A leucine in the C-terminal loop of methylated-DNA--protein-cysteine methyltransferase, a bacterial DNA repair protein, marks the site considered here, offering a nonpolar side chain amid backbone groups available for hydrogen bonding. The binder is a nanobody of 116 residues. All structures and outcomes are computed, so the verdicts describe predicted interfaces and rest on no experiment.

Target sequence: MPLPAILHTVAIPTPAGEFQAHFSADGLVRLDFPKRRNDSSLAGPSSLPAPFRTWAEATKAALEDALADRRSAEPAALPPLDLSGATPFRRRVWAELRRIPRGMTQSYGEIAEALGKRRAARAVGGACGANPVPVLIPCHRVLAANGRLGGFSGGLEWKRRLLAIEGVLLT

Starting nanobody: QLQLVESGGGLVQAGGSLRLSCTASGSTVSWGWFRQGPGKEREFVAQINLRYGFTYYADSVKGRFTISRDNAKNTLYLQMNSLKSEDTAVYYCAAIRSYFNPDLVWGKGTRVTVSS

The predicted pose of the binder on its target:
Amino acid sequence: MPLPAILHTVAIPTPAGEFQAHFSADGLVRLDFPKRRNDSSLAGPSSLPAPFRTWAEATKAALEDALADRRSAEPAALPPLDLSGATPFRRRVWAELRRIPRGMTQSYGEIAEALGKRRAARAVGGACGANPVPVLIPCHRVLAANGRLGGFSGGLEWKRRLLAIEGVLLT
Amino acid sequence: QLQLVESGGGLVQAGGSLRLSCTASGSTVSWGWFRQGPGKEREFVAQINLRYGFTYYADSVKGRFTISRDNAKNTLYLQMNSLKSEDTAVYYCAAIRSYFNPDLVWGKGTRVTVSS
């Protein structure tokens, strides 16, 4: 599956650092975590034309909501996502992840079972690792067997941080 | 200095029931139970997320165990029904004091032995 053409890459400043958002004509394609040595001079969201400025503002609001001590489990509004570069299986996994409420977790096996593919837990793990829009598609809410962290594209420190903000008990 | 004190462990026959309690000396934002059986790693049993109201359980205990709390007594409960020999373990209460401090506070544990 070919990746969507990226038209704009913008810096999204947050209290936890500067994310990078990548937009196609159809929406948010990819979100990158802050880097330790990120000296990017990327333009901020306010410099973009519509609709990209609106999408970047929605991305910023959703990230700030995800990083805040928030009382509602209801998900924040997202910009349109452009997942057209992904396989149908990966899109199904990511859609299932979006159903996991803030403050709750599921195992890879539980996700596989929800998709009617009870033997596909390893493939679900691969799809989680391929998540192009982490945090907003909440793959951090999926744990390995016995509540272990498993992997995370942003690293385990970020996974622990996000889960702790959501009040999830971790060993 | 949050302290967690478990009670209610003991010897019980397979098929029986037991209720564990955990009293907290202060506020918590998430609260739950873990257990460690002989020769096994510590495993998750049940959790209540007090902010969002969710409860969830390990697959091995779903339908048999119920987590609940009494806010007036600042006490967490684990009602354990239809006990099996595999449920034999030391049960630990664990909690988070705030969403920005991820360090778990642990109780000392209470032993549950399920005899055949």
């Amino acid at each position: 599956m070919p990746l969507p053409a990226i038209l704009h890459t913008v810096a999204i400043p947050t209290p936890a650092g500067e994310f990078q958002a990548h937009f196609s004509a159809d929406g948010l394609v990819r979100l990158d975590f802050p880097k330790r040595r990120n000296d990017s001079s990327l333009a901020g969201p306010s410099s973009l034309p519509a609709p990209f400025r609106t999408w970047a503002e929605a991305t910023k609001a959703a990230l700030e909501d995800a990083l805040a001590d928030r009382r509602s489990a209801e998900p924040a509004a997202l910009p349109p996502l452009d997942l057209s570069g992904a396989t149908p299986f990966r899109r199904r996994v990511w859609a299932e992840l979006r159903r996991i409420p803030r403050g709750m977790t599921q195992s890879y096996g539980e996700i596989a079972e929800a998709l009617g593919k009870r033997r596909a837990a390893r493939a679900v793990g691969g799809a989680c690792g391929a998540n192009p829009v982490p945090v907003l598609i909440p793959c951090h809410r999926v744990l390995a067997a016995n509540g272990r962290l498993g992997g995370f594209s942003g690293g385990l420190e970020w996974k622990r941080r996000l889960l702790a903000i959501e009040g999830v008990l971790l060993t | 200095q949050l302290q967690l004190v478990e009670s209610g462990g003991g010897l019980v026959q397979a098929g029986g029931s037991l209720r564990l309690s955990c009293t907290a000396s202060g506020s918590t934002v998430s609260w739950g139970w873990f257990r460690q059986g002989p020769g096994k790693e510590r495993e998750f049993v049940a959790q209540i997320n007090l902010r969002y109201g969710f409860t969830y359980y390990a697959d091995s205990v779903k339908g048999r165990f119920t987590i609940s709390r009494d806010n007036a007594k600042n006490t967490l409960y684990l009602q354990m029904n239809s006990l099996k020999s595999e449920d034999t373990a030391v049960y630990y209460c664990a909690a988070i004091r705030s969403y920005f401090n991820p360090d778990l506070v642990w109780g000392k544990g209470t032993r549950v032995t399920v005899s055949s």

Numbering runs sequentially along each chain and follows no antibody convention. Each step is judged against the template, the best design so far.

The first step changes binder Gln47 to Asn and Phe54 to Trp, a pair I'd call a heavy loser for predicted binding. In the template, Gln47 hydrogen-bonds to the backbone of target Gly167 and rests on Leu169, while Phe54 covers target Ala73, Pro101 and Met104. The variant cannot be placed reliably. A shorter amide may fall short, or a larger ring may crowd its patch.

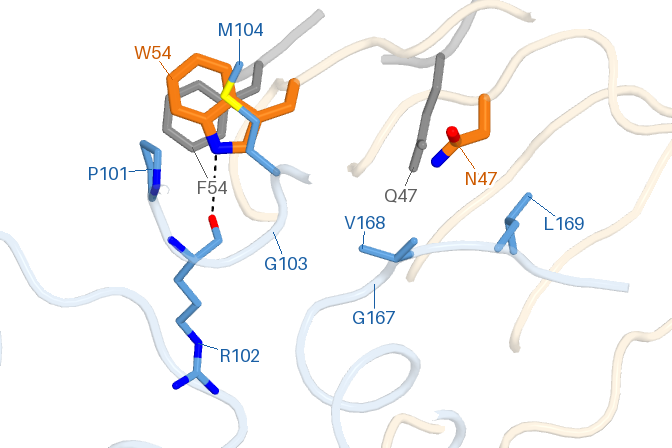
Gln47 to Asn and Phe54 to Trp, with old side chains gray, new ones orange and target residues, including Pro101, Met104, Gly167 and Leu169, blue. Throughout, dashed lines are the polar contacts of just the one model drawn; some don't hold up in repeat predictions, and the text doesn't count them.

Changing binder Asn49 to Asp and Leu104 to Phe hurts predicted binding severely and leaves no dependable pose. Asn49 hydrogen-bonds to the target backbone at Gly103 and Glu166, and Leu104 lies against target Leu169 and Leu170. Aspartate lacks the amide's hydrogen-bond donor and would bring negative charge near a glutamate.

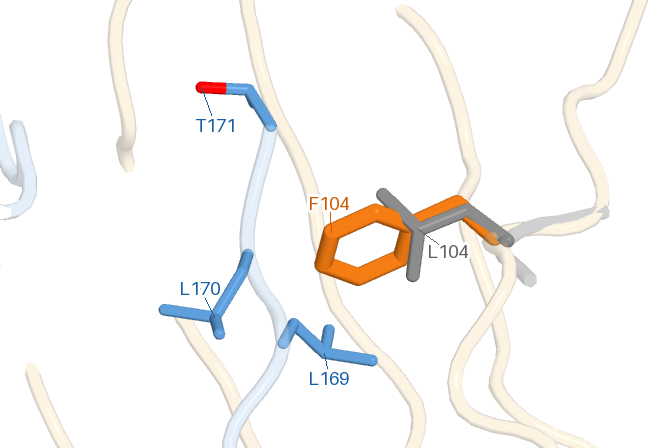
Leu104 to Phe, overlaid on the template's pose beside target Leu169, Leu170 and Thr171.

The variant with Leu104 to Phe alone behaves as a compromised binder in the model. Its placement is uncertain, but a rigid ring may fit the target's leucines less well than an aliphatic chain does. The loss is smaller than in the preceding step, which suggests that Asp49 does harm of its own.

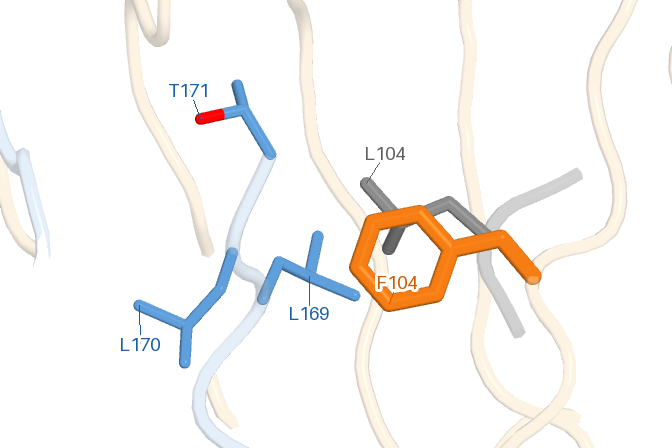
Leu104 to Phe as a single replacement, near target Leu169, Leu170 and Thr171.

After Tyr52 to Asp, Ala95 to Leu and Leu104 to Tyr, the binder is expected to show a large loss in affinity. Tyr52 spreads across target Arg71, Ser72, Ala73, Arg102, Gly103 and Glu166, hydrogen-bonding to Arg102 and the Arg70 backbone. Aspartate could hardly cover that surface. However, the other replacements add bulk near target Leu169, and no trustworthy pose emerges, so the blame cannot be assigned.

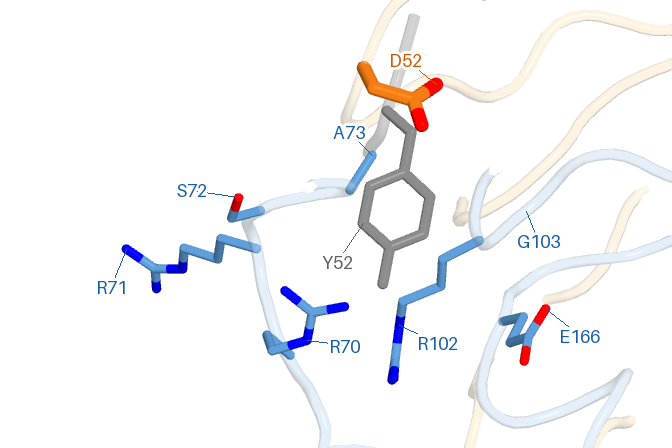
Tyr52 to Asp, overlaid on the template's pose among target Arg70 through Ala73, Arg102 and Glu166.

Replacing Ser30 with Thr, Arg51 with Lys and Ile96 with Val leaves the nanobody a much weaker predicted binder. Ser30 and Ile96 both lie against target Gly167 and Leu169, the serine bonding to the glycine backbone, and Arg51 forms a salt bridge with target Asp69. The variant has no well-defined pose. Each replacement keeps its chemical class but alters reach or shape, which apparently matters for at least one.

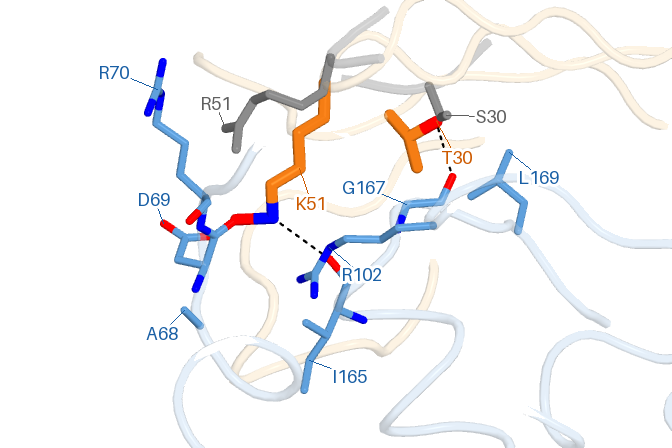
Arg51 to Lys and Ser30 to Thr, with target Asp69, Arg70, Gly167 and Leu169.

I'd call binder Phe54 to Asn a loser for modelled binding. The new contacts cannot be read with confidence, but a small polar amide is probably a poor substitute for a ring on the nonpolar patch of target Ala73, Pro101 and Met104. The starting design remains the template.

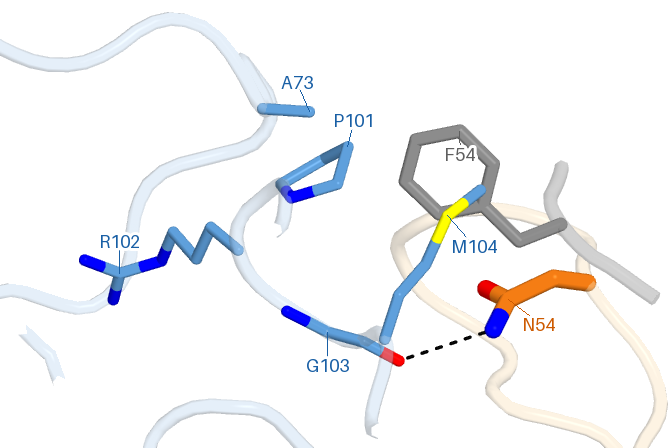
Phe54 to Asn beside target Ala73, Pro101 and Met104.

The binder's Tyr56 to Arg change helps predicted binding greatly and enters the template. Tyrosine leans on target Met104, whereas arginine hydrogen-bonds to the backbone of target Leu169. Binder Phe54 also gains contact with target Gly103, while binder Leu104 leaves target Leu169 and Leu170. A long, flexible donor seems well suited to reaching the backbone of this loop.

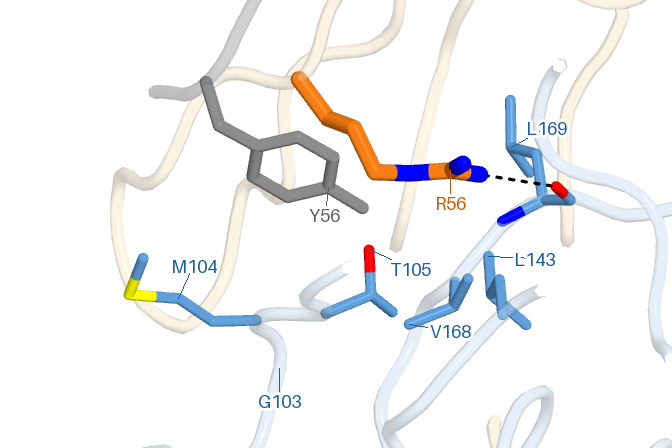
Tyr56 to Arg, with target Met104, Thr105, Val168 and Leu169.

The Arg56 to Lys variant behaves as a poorer binder in the prediction. Lysine gives up the bond to target Leu169, instead bonding to the Thr105 backbone and pairing with Glu110. Binder Asn49 and Leu104 gain contacts, and binder Gln47 loses target Val168. Positive charge alone appears insufficient, and the link to the C-terminal loop may be worth more than the new salt bridge.

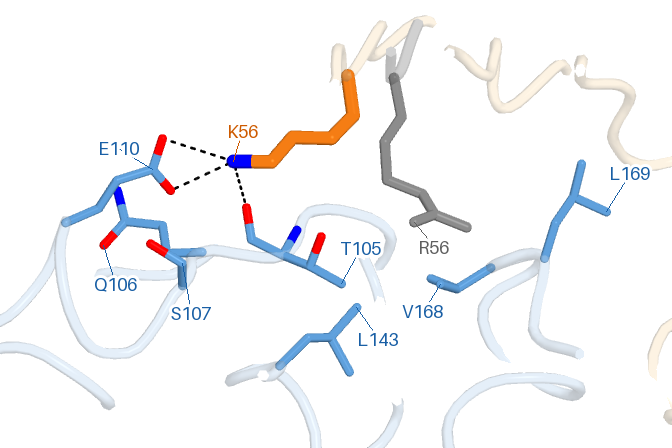
Arg56 to Lys, with target Thr105, Glu110 and Leu169.

After Tyr52 to Ser, Ile96 to His and Pro102 to Gln, the binder is predicted to lose affinity relative to the template. Serine only grazes target Arg71, abandoning the tyrosine's broad footprint and its bond to target Arg102. His96 keeps target Leu169 but exchanges Gly167 for Ala164, which binder Gln102 also meets. The missing ring is a plausible cause, though it is not tested alone.

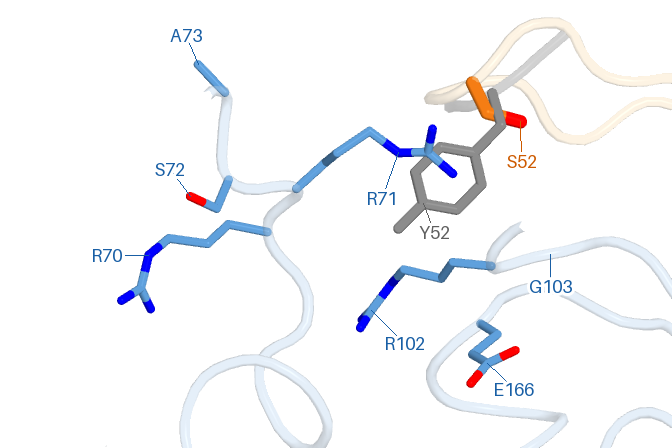
Tyr52 to Ser among target Arg71, Ser72, Ala73, Arg102 and Glu166.

Together, Trp31 to Ser, Gly32 to Leu and Phe54 to Leu leave the nanobody a far weaker binder in the model. Leu54 retains only Met104 of its target patch, Ser31 skims target Val168, and Leu32 finds no lasting partner. The pose shifts, pulling binder Ser30 off target Gly167 and Leu169. New contacts from binder Val29 and Gln47 apparently fail to compensate.

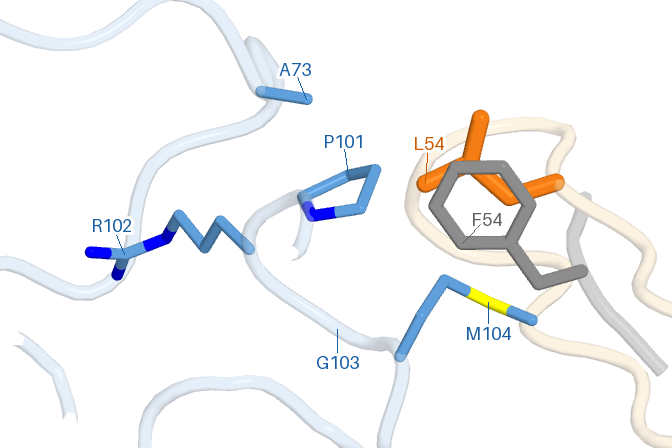
Phe54 to Leu beside target Ala73, Pro101, Gly103 and Met104.

I'd call binder Ala95 to Ile with Tyr99 to Ile a winner for predicted binding, and both are carried forward. Position 95 remains at the fringe of target Leu169. Ile99 keeps the packing against target Asp69 and Ile165, but loses contact with Gly167 and a backbone-to-backbone bond with Ile165. A compact aliphatic group may suit this spot, although the contacts do not explain the gain.

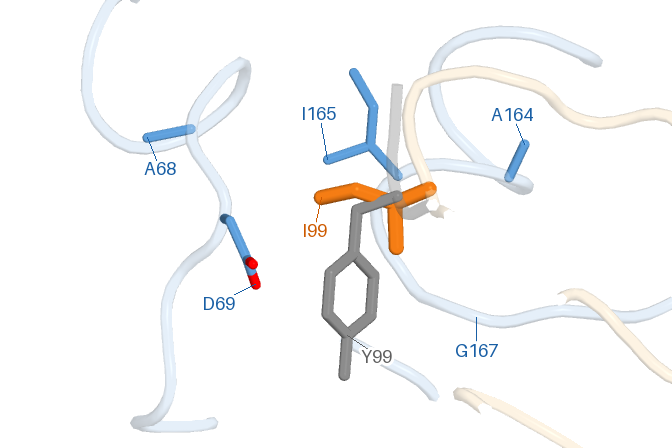
Tyr99 to Ile, with target Asp69, Ile165 and Gly167.

The binder's Arg51 to Leu change hurts computed binding. Arginine pairs with target Asp69 and lies along Arg71 despite their like charges, whereas leucine merely brushes target Ile165, Glu166 and Gly167. Neighbouring binder Tyr52 also loses its hold on target Arg70 and Ser72. The salt bridge and the support for Tyr52 probably outweigh the contacts gained by binder Asn49 and Pro102.

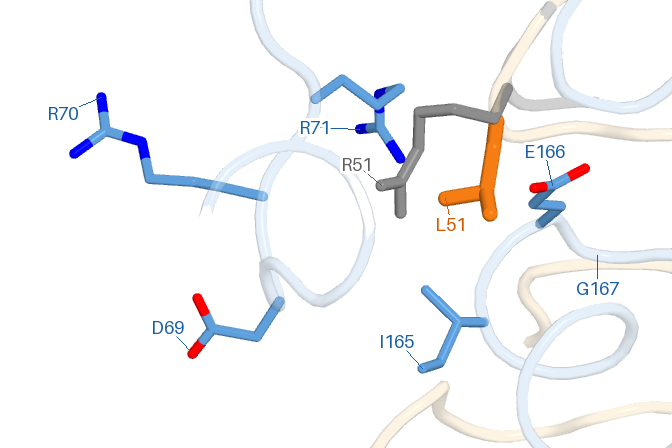
Arg51 to Leu, with target Asp69, Arg70, Arg71 and Glu166.

The variant combining Trp31 to Val, Ile95 to Ala and Arg97 to Val behaves as an improved binder in the model and becomes the template. Positions 31 and 95 scarcely reach target Leu169 before or after, and position 97 has no persistent target contact. The contacts leave this gain unexplained, though an effect on the binder's own loop shapes is possible.

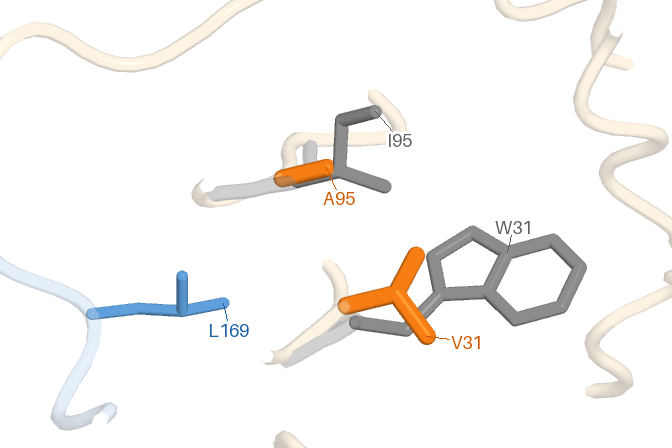
Trp31 to Val and Ile95 to Ala near target Leu169.

After Ser30 to Arg, the binder is expected to show lower affinity than the template. Arginine gains a salt bridge with target Asp69 and still touches Gly167, but forfeits the serine's backbone hydrogen bond and its packing against Leu169. Binder Tyr52 also loses packing against target Arg70. With Asp69 already paired to binder Arg51, another cation may add little.

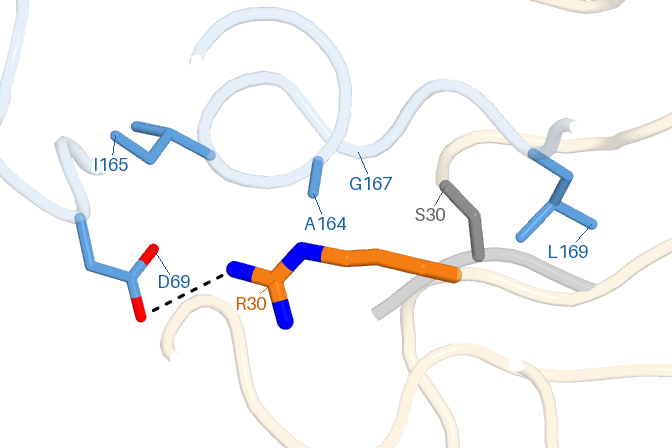
Ser30 to Arg, with target Asp69, Gly167 and Leu169.

Ser30 to Met with Arg51 to Ser leaves the nanobody a much weaker predicted binder, without a reliable pose. Methionine has no hydroxyl to offer target Gly167, and serine cannot form a salt bridge with target Asp69. Both losses agree with the single replacements at these positions, though their shares here are unknown.

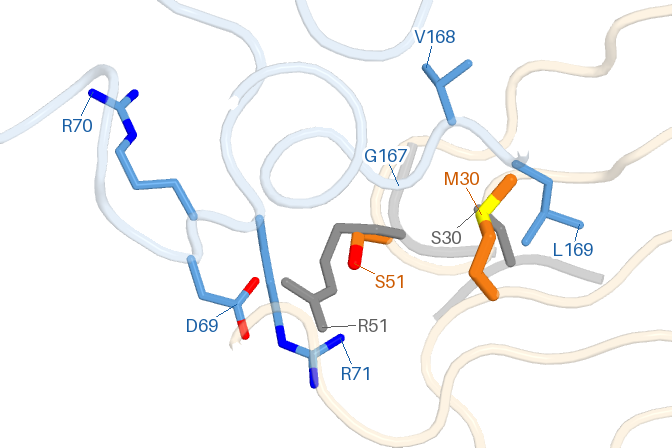
Ser30 to Met and Arg51 to Ser, with target Asp69, Arg71, Gly167 and Leu169.

The best design overall carries Trp31 to Val, Tyr56 to Arg, Arg97 to Val and Tyr99 to Ile. Its interface is modelled with confidence, and its predicted binding is far better than that of the start.

Final nanobody: QLQLVESGGGLVQAGGSLRLSCTASGSTVSVGWFRQGPGKEREFVAQINLRYGFTRYADSVKGRFTISRDNAKNTLYLQMNSLKSEDTAVYYCAAIVSIFNPDLVWGKGTRVTVSS

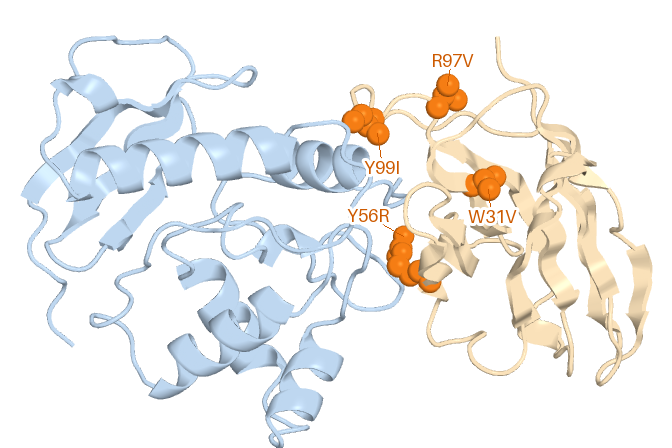
The final complex, with the target pale blue, the binder pale orange and side chains that differ from the start as orange spheres.

The predictions favor a binder that hydrogen-bonds to the target backbone from Glu166 to Leu169, using a small hydroxyl at binder position 30, amides at 47 and 49, and arginine at 56. Around these bonds, binder Phe34, Ile96 and Trp106 supply nonpolar cover for the target's C-terminal loop, and binder Ile99 meets target Asp69 and Ile165. The adjoining loops are best served by binder Arg51 opposite target Asp69 and by the broad rings of binder Tyr52 and Phe54, while binder Lys62 pairs with target Glu110. Valines at binder positions 31 and 97 are favored only as part of a combined replacement.

The predictions discourage shrinking the binder's rings at 52 and 54, removing the charge at 51, and placing an aromatic ring at 104 or, probably, an acid at 49. At binder positions 30 and 56, they favor keeping the hydrogen bond to the target's C-terminal loop over trading it for a new salt bridge.